# Mutations in a minibinder against a Rhizobium immunity protein 35 domain-containing protein

A helical phenylalanine, ringed by binder side chains, marks the site on the target, an immunity protein 35 domain-containing protein from Rhizobium. All structures and effects on binding described here are computed, not measured.

Target sequence: MTRNEALEIMHAFLRDAEKTRIRPENAPLAITGMKELADPPGWVFYFNTQKWAETRLFEHAIIGQGPTIVLADGRLLDGGSAESVDMVLRRFGVSKSAPAEFSPRST

Starting binder, 93 residues: GEEVILDVHLEDEKKDGEEILVLYINVYLPKSKKRLRASVEMADDEFHREEAELIKEQILKKEKFKRKIDSLKSLKKFLKKYFYNDYSVEEID

The predicted pose of the binder on its target:
């Protein structure tokens, strides 16, 4: 998956979030941060309102938004409040490159 | 409504073994002698820290915030405007 394909997925997520997840006065949303994730491969996105991105005035900010992860396989993982990247990955059952020496046998 | 005493700060904390950042908004109501607290948890990373620092400084300077808060109910009403996710609001008197 390319960077532009990940951006397309993220923009679709934001357009949906504007309709379903936020108050109308907080639209539109904008990407305010993006970084590459090496393991598992993908991208980490941060967002806020467009007005906060433009003005940095707290009246426009949404607070406590967790990261949104777009994996290279095309899955979008919606980060919750106070979740780190690792916590989001864990909650969605996404494995990092596990150490090969670990045995999954027994209990 | 009344003259409030406001303290806003960020704390690094642990929750369920994970590092988190918490924005605390503490409000003291001198007339009723009540202490109110709001807290918003977020991921402890540089991106969230930078945003939270800007928001903290602006809340501290906001005269309108100080004049609109006179109860737990009014604090909840004010905070509903800004929070995308869950937050905690309580009286700690």
């Amino acid at each position: 998956m390319t960077r532009n394909e990940a951006l397309e997925i993220m923009h679709a997520f934001l357009r949906d979030a504007e309709k379903t997840r936020i108050r109308p006065e907080n639209a539109p949303l904008a990407i305010t941060g993006m970084k590459e994730l090496a393991d598992p491969p993908g991208w980490v996105f941060y967002f806020n309102t467009q007005k906060w991105a433009e003005t940095r005035l707290f009246e426009h900010a949404i607070i406590g938004q967790g990261p949104t992860i777009v994996l290279a396989d095309g899955r979008l993982l919606d980060g919750g409040s106070a979740e780190s990247v690792d916590m989001v990955l864990r909650r969605f059952g996404v494995s990092k490159s596990a150490p090969a020496e670990f045995s999954p046998r027994s209990t | 409504g009344e003259e409030v005493i406001l303290d806003v700060h960020l704390e690094d904390e642990k929750k369920d073994g994970e590092e988190i950042l918490v924005l605390y908004i503490n409000v003291y109501l001198p007339k009723s002698k009540k202490r109110l607290r709001a807290s918003v948890e977020m991921a402890d990373d540089e991106f969230h820290r930078e945003e939270a620092e800007l928001i903290k400084e602006q809340i501290l300077k906001k005269e309108k915030f100080k004049r609109k808060i006179d109860s737990l109910k009014s604090l909840k009403k004010f905070l509903k405007k800004y929070f995308y996710n869950d937050y905690s609001v309580e009286e700690i008197d």

Target residues are always labelled as such; all others belong to the binder. Each mutant is made from, and compared with, the running best, initially the starting binder.

(1) In silico, H48K/K64R should lower affinity for the target. In helix 1, Lys48 keeps the histidine's packing against target Tyr46 and its hydrogen bond to the target Gln65 backbone, while position 64 makes no lasting contact. Val40 loses target Ile63 and Tyr84 gains target Gly64. A ring may fit position 48 better than a flexible chain.

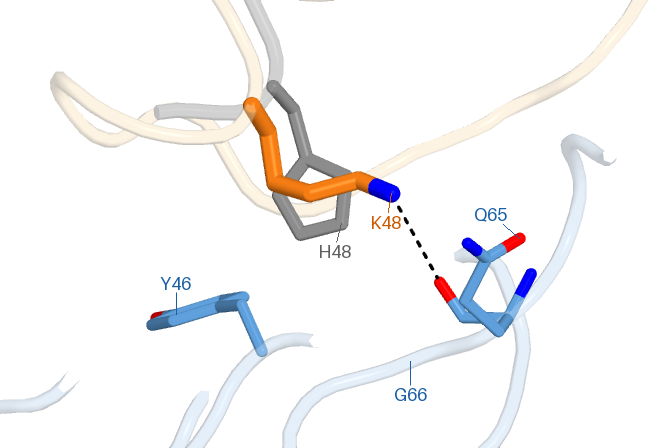
H48K beside target Tyr46, Gln65 and Gly66, with the old side chain gray, the new one orange and target residues blue. Only one of the repeated predictions is pictured each time, with dashes for its possible hydrogen bonds; the text goes by what most predictions agree on, which may be fewer bonds.

(2) Next to the running best, the I25V/K33G/H48K mutant is predicted to bind far worse. Lys48 again preserves the histidine's contacts, and positions 25 and 33 lie off the interface, so contacts do not explain the drop. A smaller residue in strand 2 and a glycine in strand 3 may loosen the binder's sheet.

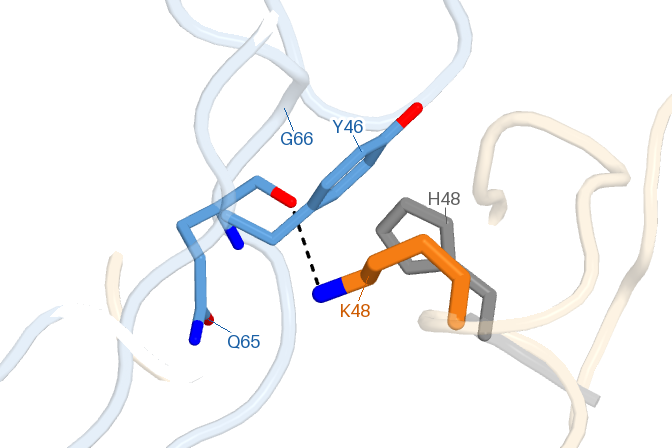
H48K with target Tyr46, Gln65 and Gly66.

(3) If M42E/I59L goes ahead, the running best is expected to remain the better binder. Leu59 rests on target Phe58 as isoleucine does. In strand 3, Met42 grazes target Ile63, Gly64 and Ala82, and glutamate adds only glancing contact with target Gln65 and Ser81. Placing a carboxylate beside this uncharged patch may carry a desolvation cost.

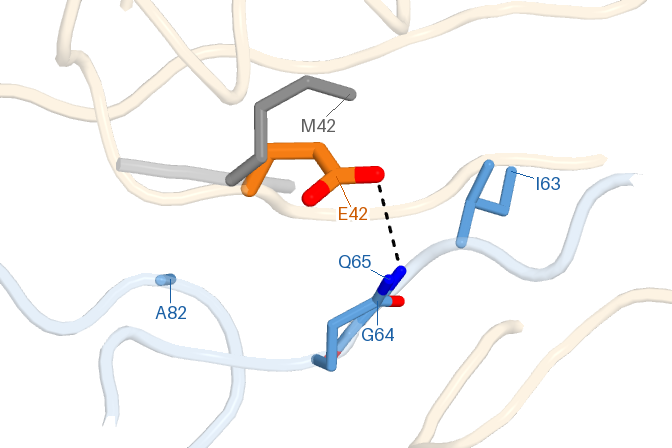
M42E near target Ile63, Gly64, Gln65 and Ala82.

(4) Carrying I20L/I55W, the binder is predicted to be weaker than the running best. Position 20 only skims target Ala82 before and after. Ile55, in helix 1, nestles among target Phe58, Ala61 and Ile63; tryptophan keeps these and reaches target Trp52. Despite the added contact, the indole may be too bulky for this hydrophobic patch.

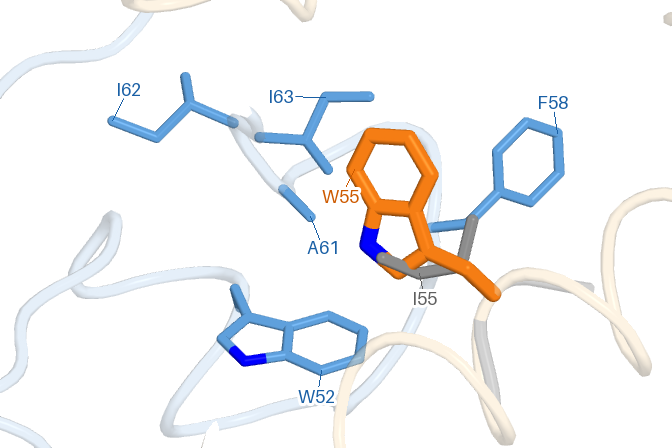
I55W among target Trp52, Phe58, Ala61, Ile62 and Ile63.

(5) M42K/I59K is a large loss for predicted binding. Lys42 remains marginal to the interface, while Lys59 gives up the isoleucine's packing on target Phe58. The binder gains backbone hydrogen bonds to target Ser81 and Ala82, but His48 loses its bond to target Gln65 and Ile55 leaves target Ala61. Reduced hydrophobic cover for target Phe58 plausibly contributes.

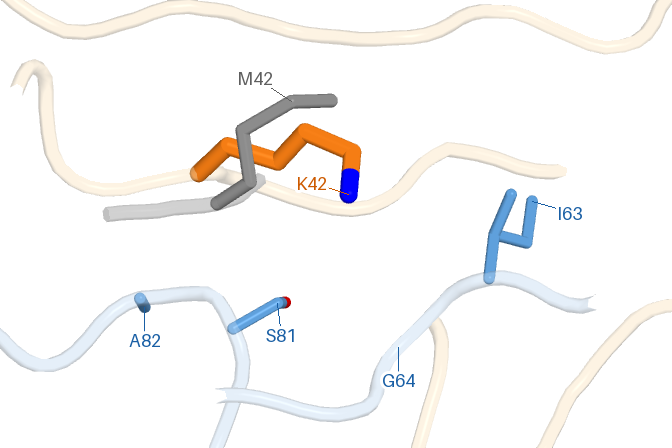
M42K near target Ile63, Gly64, Ser81 and Ala82.

(6) For the P30K/M42I/L54E mutant, the computed strength of binding grows. Glu54 retains the leucine's packing on target Trp52 and adds a salt bridge to target Arg56. Position 30 stays off the interface, Ile42 just brushes target Ala82, and His48 gains target Gly66 and Pro67. Charge pairing is a plausible cause, although no mutation is isolated. All three are carried forward.

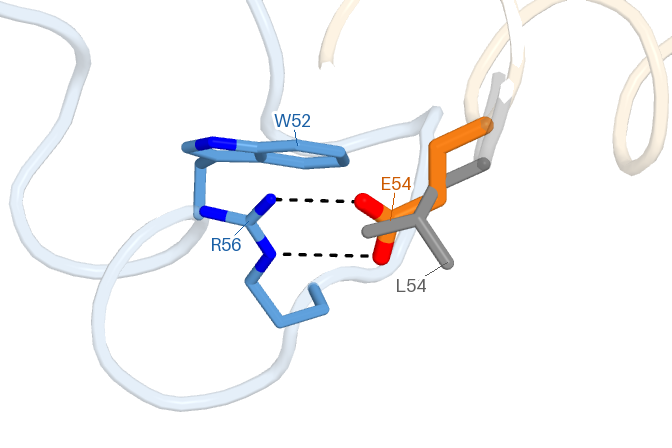
L54E with target Trp52 and Arg56.

(7) In silico, N26D/K68I should leave affinity about the same. Neither position, in strand 2 and helix 2 respectively, engages the target before or after. Tyr82 slips off target Phe58 at no evident cost. The pair is not retained.

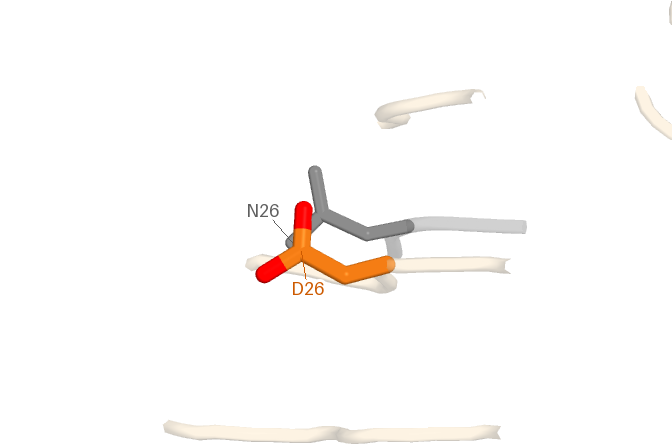
N26D, with no target residue near enough to draw.

(8) Next to the running best, the E51D/I55P/Y82R mutant is predicted to bind far worse. Beforehand, Glu51 hydrogen-bonds to target Asn48 and Trp52, Ile55 fills the hydrophobic patch, and Tyr82 lies against target Phe58 and Glu59. The mutant cannot be placed reliably on the target, so its contacts are unknown. Proline may disrupt helix 1, aspartate may fall short of the glutamate's partners, and arginine removes an aromatic surface.

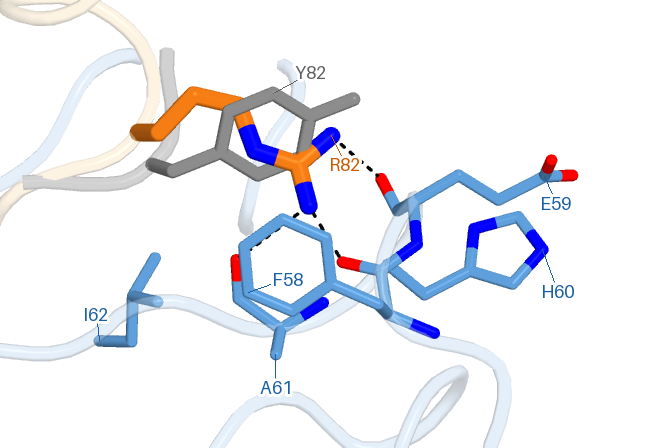
Y82R with target Phe58, Glu59, His60, Ala61 and Ile62.

(9) If A43F/F78N/F83K goes ahead, the running best is expected to remain much the better binder. Phe43 adds target Ser84 to the alanine's contacts with target Ala82 and Glu83. However, Asn78 abandons target Phe58, Lys83 only grazes target Ile63 where phenylalanine packs against it, and His48 loses its bond to target Gln65. Lost aromatic packing or crowding at position 43 could be responsible.

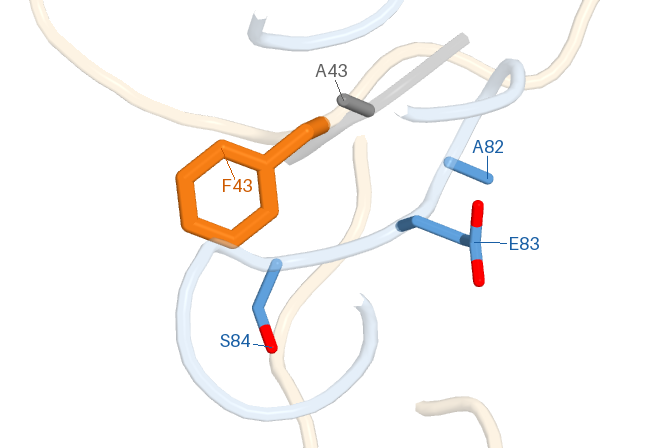
A43F beside target Ala82, Glu83 and Ser84.

(10) Carrying I42Q/E51M, the binder is predicted to be far weaker than the running best. Gln42 stays peripheral. Met51 settles against target Ile63 and forfeits the glutamate's hydrogen bonds to target Asn48 and Trp52. This suggests that hydrophobic contact cannot replace an acceptor for the target's amide and indole groups.

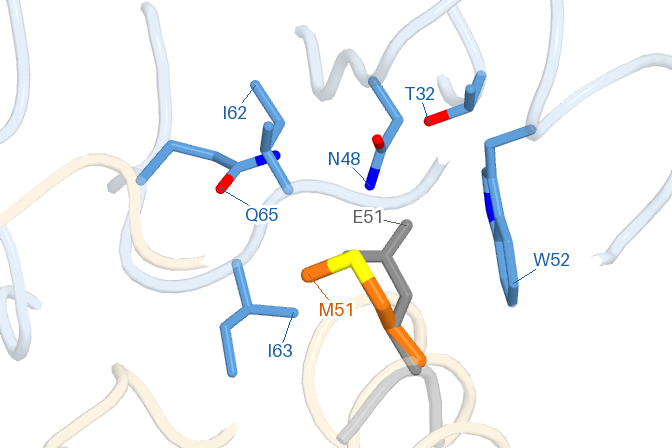
E51M with target Asn48, Trp52, Ile63 and their neighbours.

(11) K62S/K64R is a gain for predicted binding. In the loop after helix 1, Ser62 keeps contact with target Phe58 but drops the lysine's salt bridge to target Glu59. Position 64 again makes no lasting contact. The contacts do not account for the gain, though the bridge appears dispensable. Both mutations join the running best.

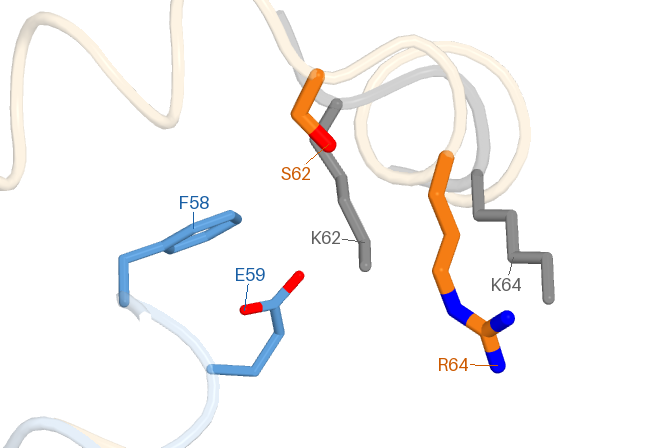
K62S/K64R with target Phe58 and Glu59.

(12) For the E46S/F83R mutant, the computed strength of binding persists, roughly unchanged. Position 46 does not engage the target. Arg83 reduces the phenylalanine's packing on target Ile63 to a light touch, and the Glu41 backbone loses its hydrogen bond to target Ser81. The ring at 83 thus seems optional, pointing to the other mutations in mutant 9. Neither change is kept.

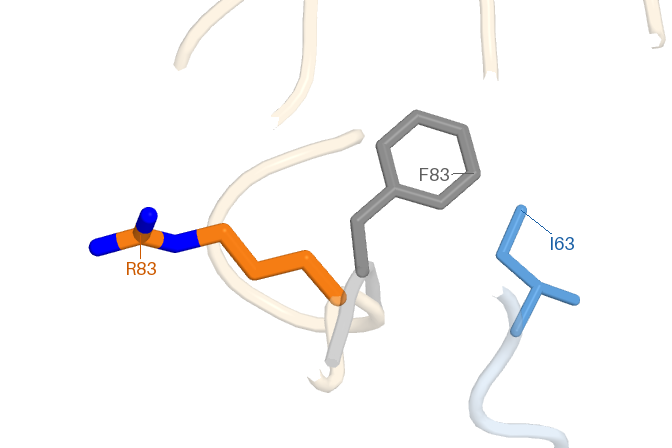
F83R beside target Ile63.

(13) In silico, E54F/I55L should sharply lower affinity. Phe54 still lies against target Trp52 and Arg56 but cannot form the salt bridge. Leu55 holds target Phe58 and Ile63 while losing target Trp52 and Ala61. Both the missing charge and the altered side-chain branching may matter.

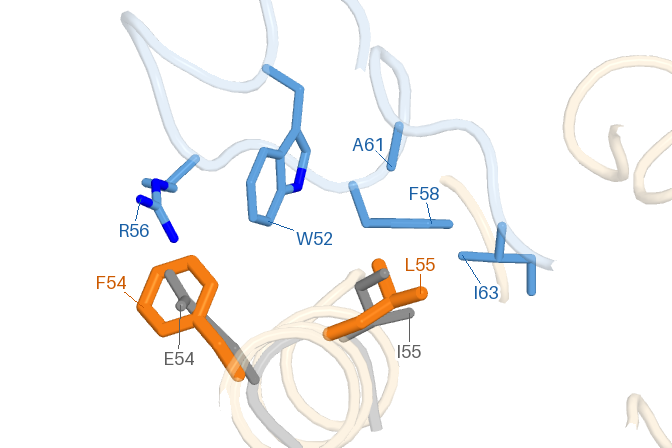
E54F/I55L with target Trp52, Arg56, Phe58, Ala61 and Ile63.

(14) Next to the running best, the E41N/Y84F mutant is predicted to bind about equally well. Asn41 loses the backbone hydrogen bond to target Ser81. Phe84 retains target Ile62 but sheds the tyrosine's packing on target Arg21, Ile22, Phe47 and Gln65, along with its backbone bond to target Ile63. The contacts do not explain why this costs so little. The running best is unchanged.

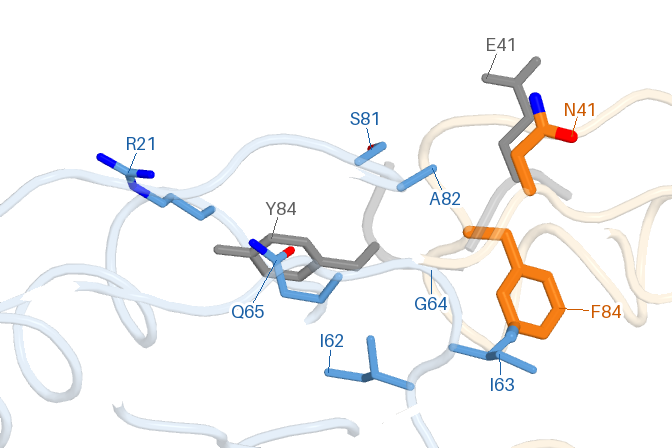
E41N/Y84F with target Arg21, Ile62, Ile63, Gln65, Ser81 and their neighbours.

(15) If I42F/F47Y/F83Q goes ahead, the running best is expected to remain the better binder by a wide margin. Phe42 now presses on target Ile63 as Gln83 withdraws from it. Tyr47 keeps target Thr32 and Tyr46, hydrogen-bonding to the former, but loses target Gly33, and Ile55 leaves target Ala61. Since position 83 tolerates arginine, added bulk at 42 or 47 is the likelier cause.

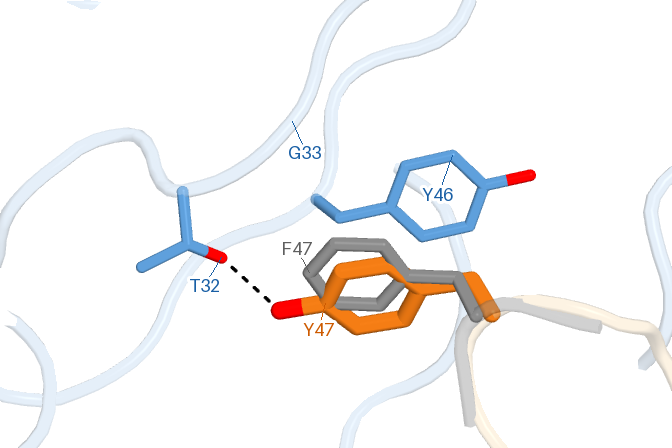
F47Y with target Thr32, Gly33 and Tyr46.

(16) Carrying V8P/K81R, the binder is predicted to be stronger than the running best. In helix 3, Arg81 keeps the lysine's backbone hydrogen bond to target Asn26 and adds side-chain bonds to that residue and the target Glu59 backbone. Position 8 stays off the interface, while Phe65 gains target Phe58. The guanidinium's ability to bridge acceptors may explain the gain, though Pro8 could act indirectly. Both are kept.

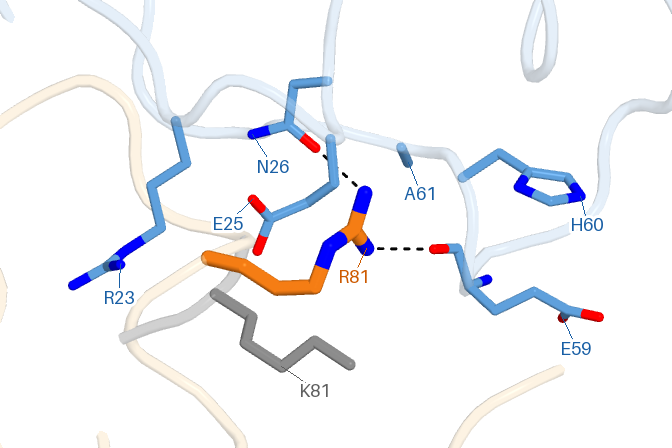
K81R with target Asn26, Glu59 and their neighbours.

(17) E51K/Q58L is a large loss for predicted binding. In the running best, Glu51 bonds to target Asn48 and Trp52, and Gln58 to the backbone of target Arg56 and Phe58. No reliable bound arrangement emerges for the mutant. Lysine replaces an acceptor with a donor and the leucine side chain cannot hydrogen-bond, so helix 1 probably loses both anchors.

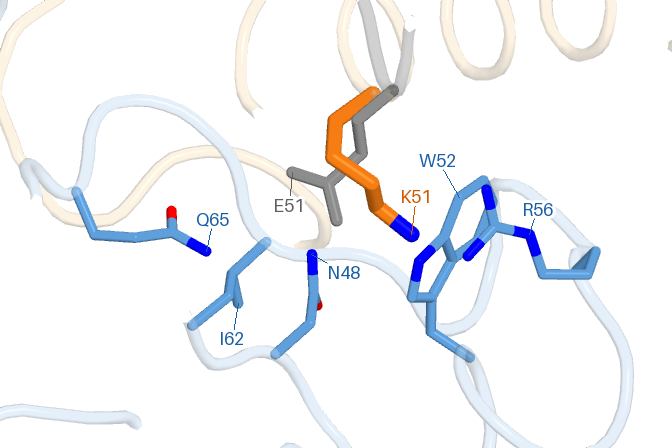
E51K, laid onto the earlier design's pose, with target Asn48, Trp52, Arg56, Ile62 and Gln65.

The best design overall is mutant 16, which carries V8P/P30K/M42I/L54E/K62S/K64R/K81R and is predicted to bind far better than the starting binder.

Final sequence: GEEVILDPHLEDEKKDGEEILVLYINVYLKKSKKRLRASVEIADDEFHREEAEEIKEQILKSERFKRKIDSLKSLKKFLKRYFYNDYSVEEID

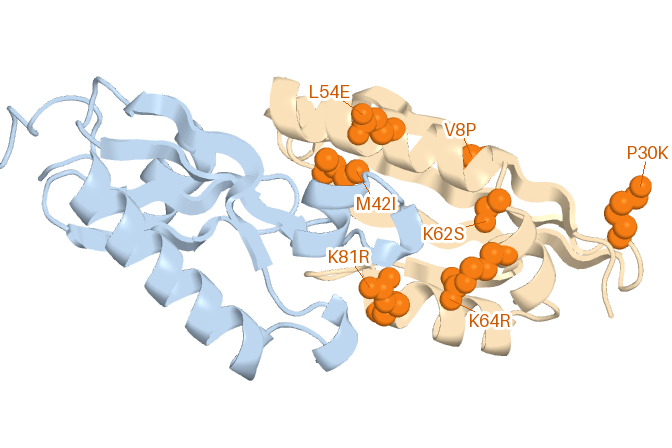
The final complex, with the target pale blue, the binder pale orange and side chains that differ from the start as orange spheres.

The predictions favor a binder whose first helix combines close hydrophobic packing with polar anchors, although individual preferences are inferred from combined mutations. Isoleucine suits position 55, against target Trp52, Phe58, Ala61 and Ile63, with Ile59, Phe65 and Tyr82 also covering target Phe58. The rings of Phe47 and His48 lie on target Tyr46. The favored polar groups are Glu51 for target Asn48 and Trp52, Glu54 for target Arg56, Gln58 for the nearby target backbone and, from helix 3, Arg81 for target Asn26 and the target Glu59 backbone.

Serine suffices at 62, and positions 41, 83 and 84 allow some variation. The predictions disfavor designs that replace Glu51 or Ile55, put lysine at 48 or 59, or place a charged, polar or aromatic side chain at 42. Added contacts alone do not ensure better predicted binding, particularly when the packing or hydrogen bonds of helix 1 are lost in exchange.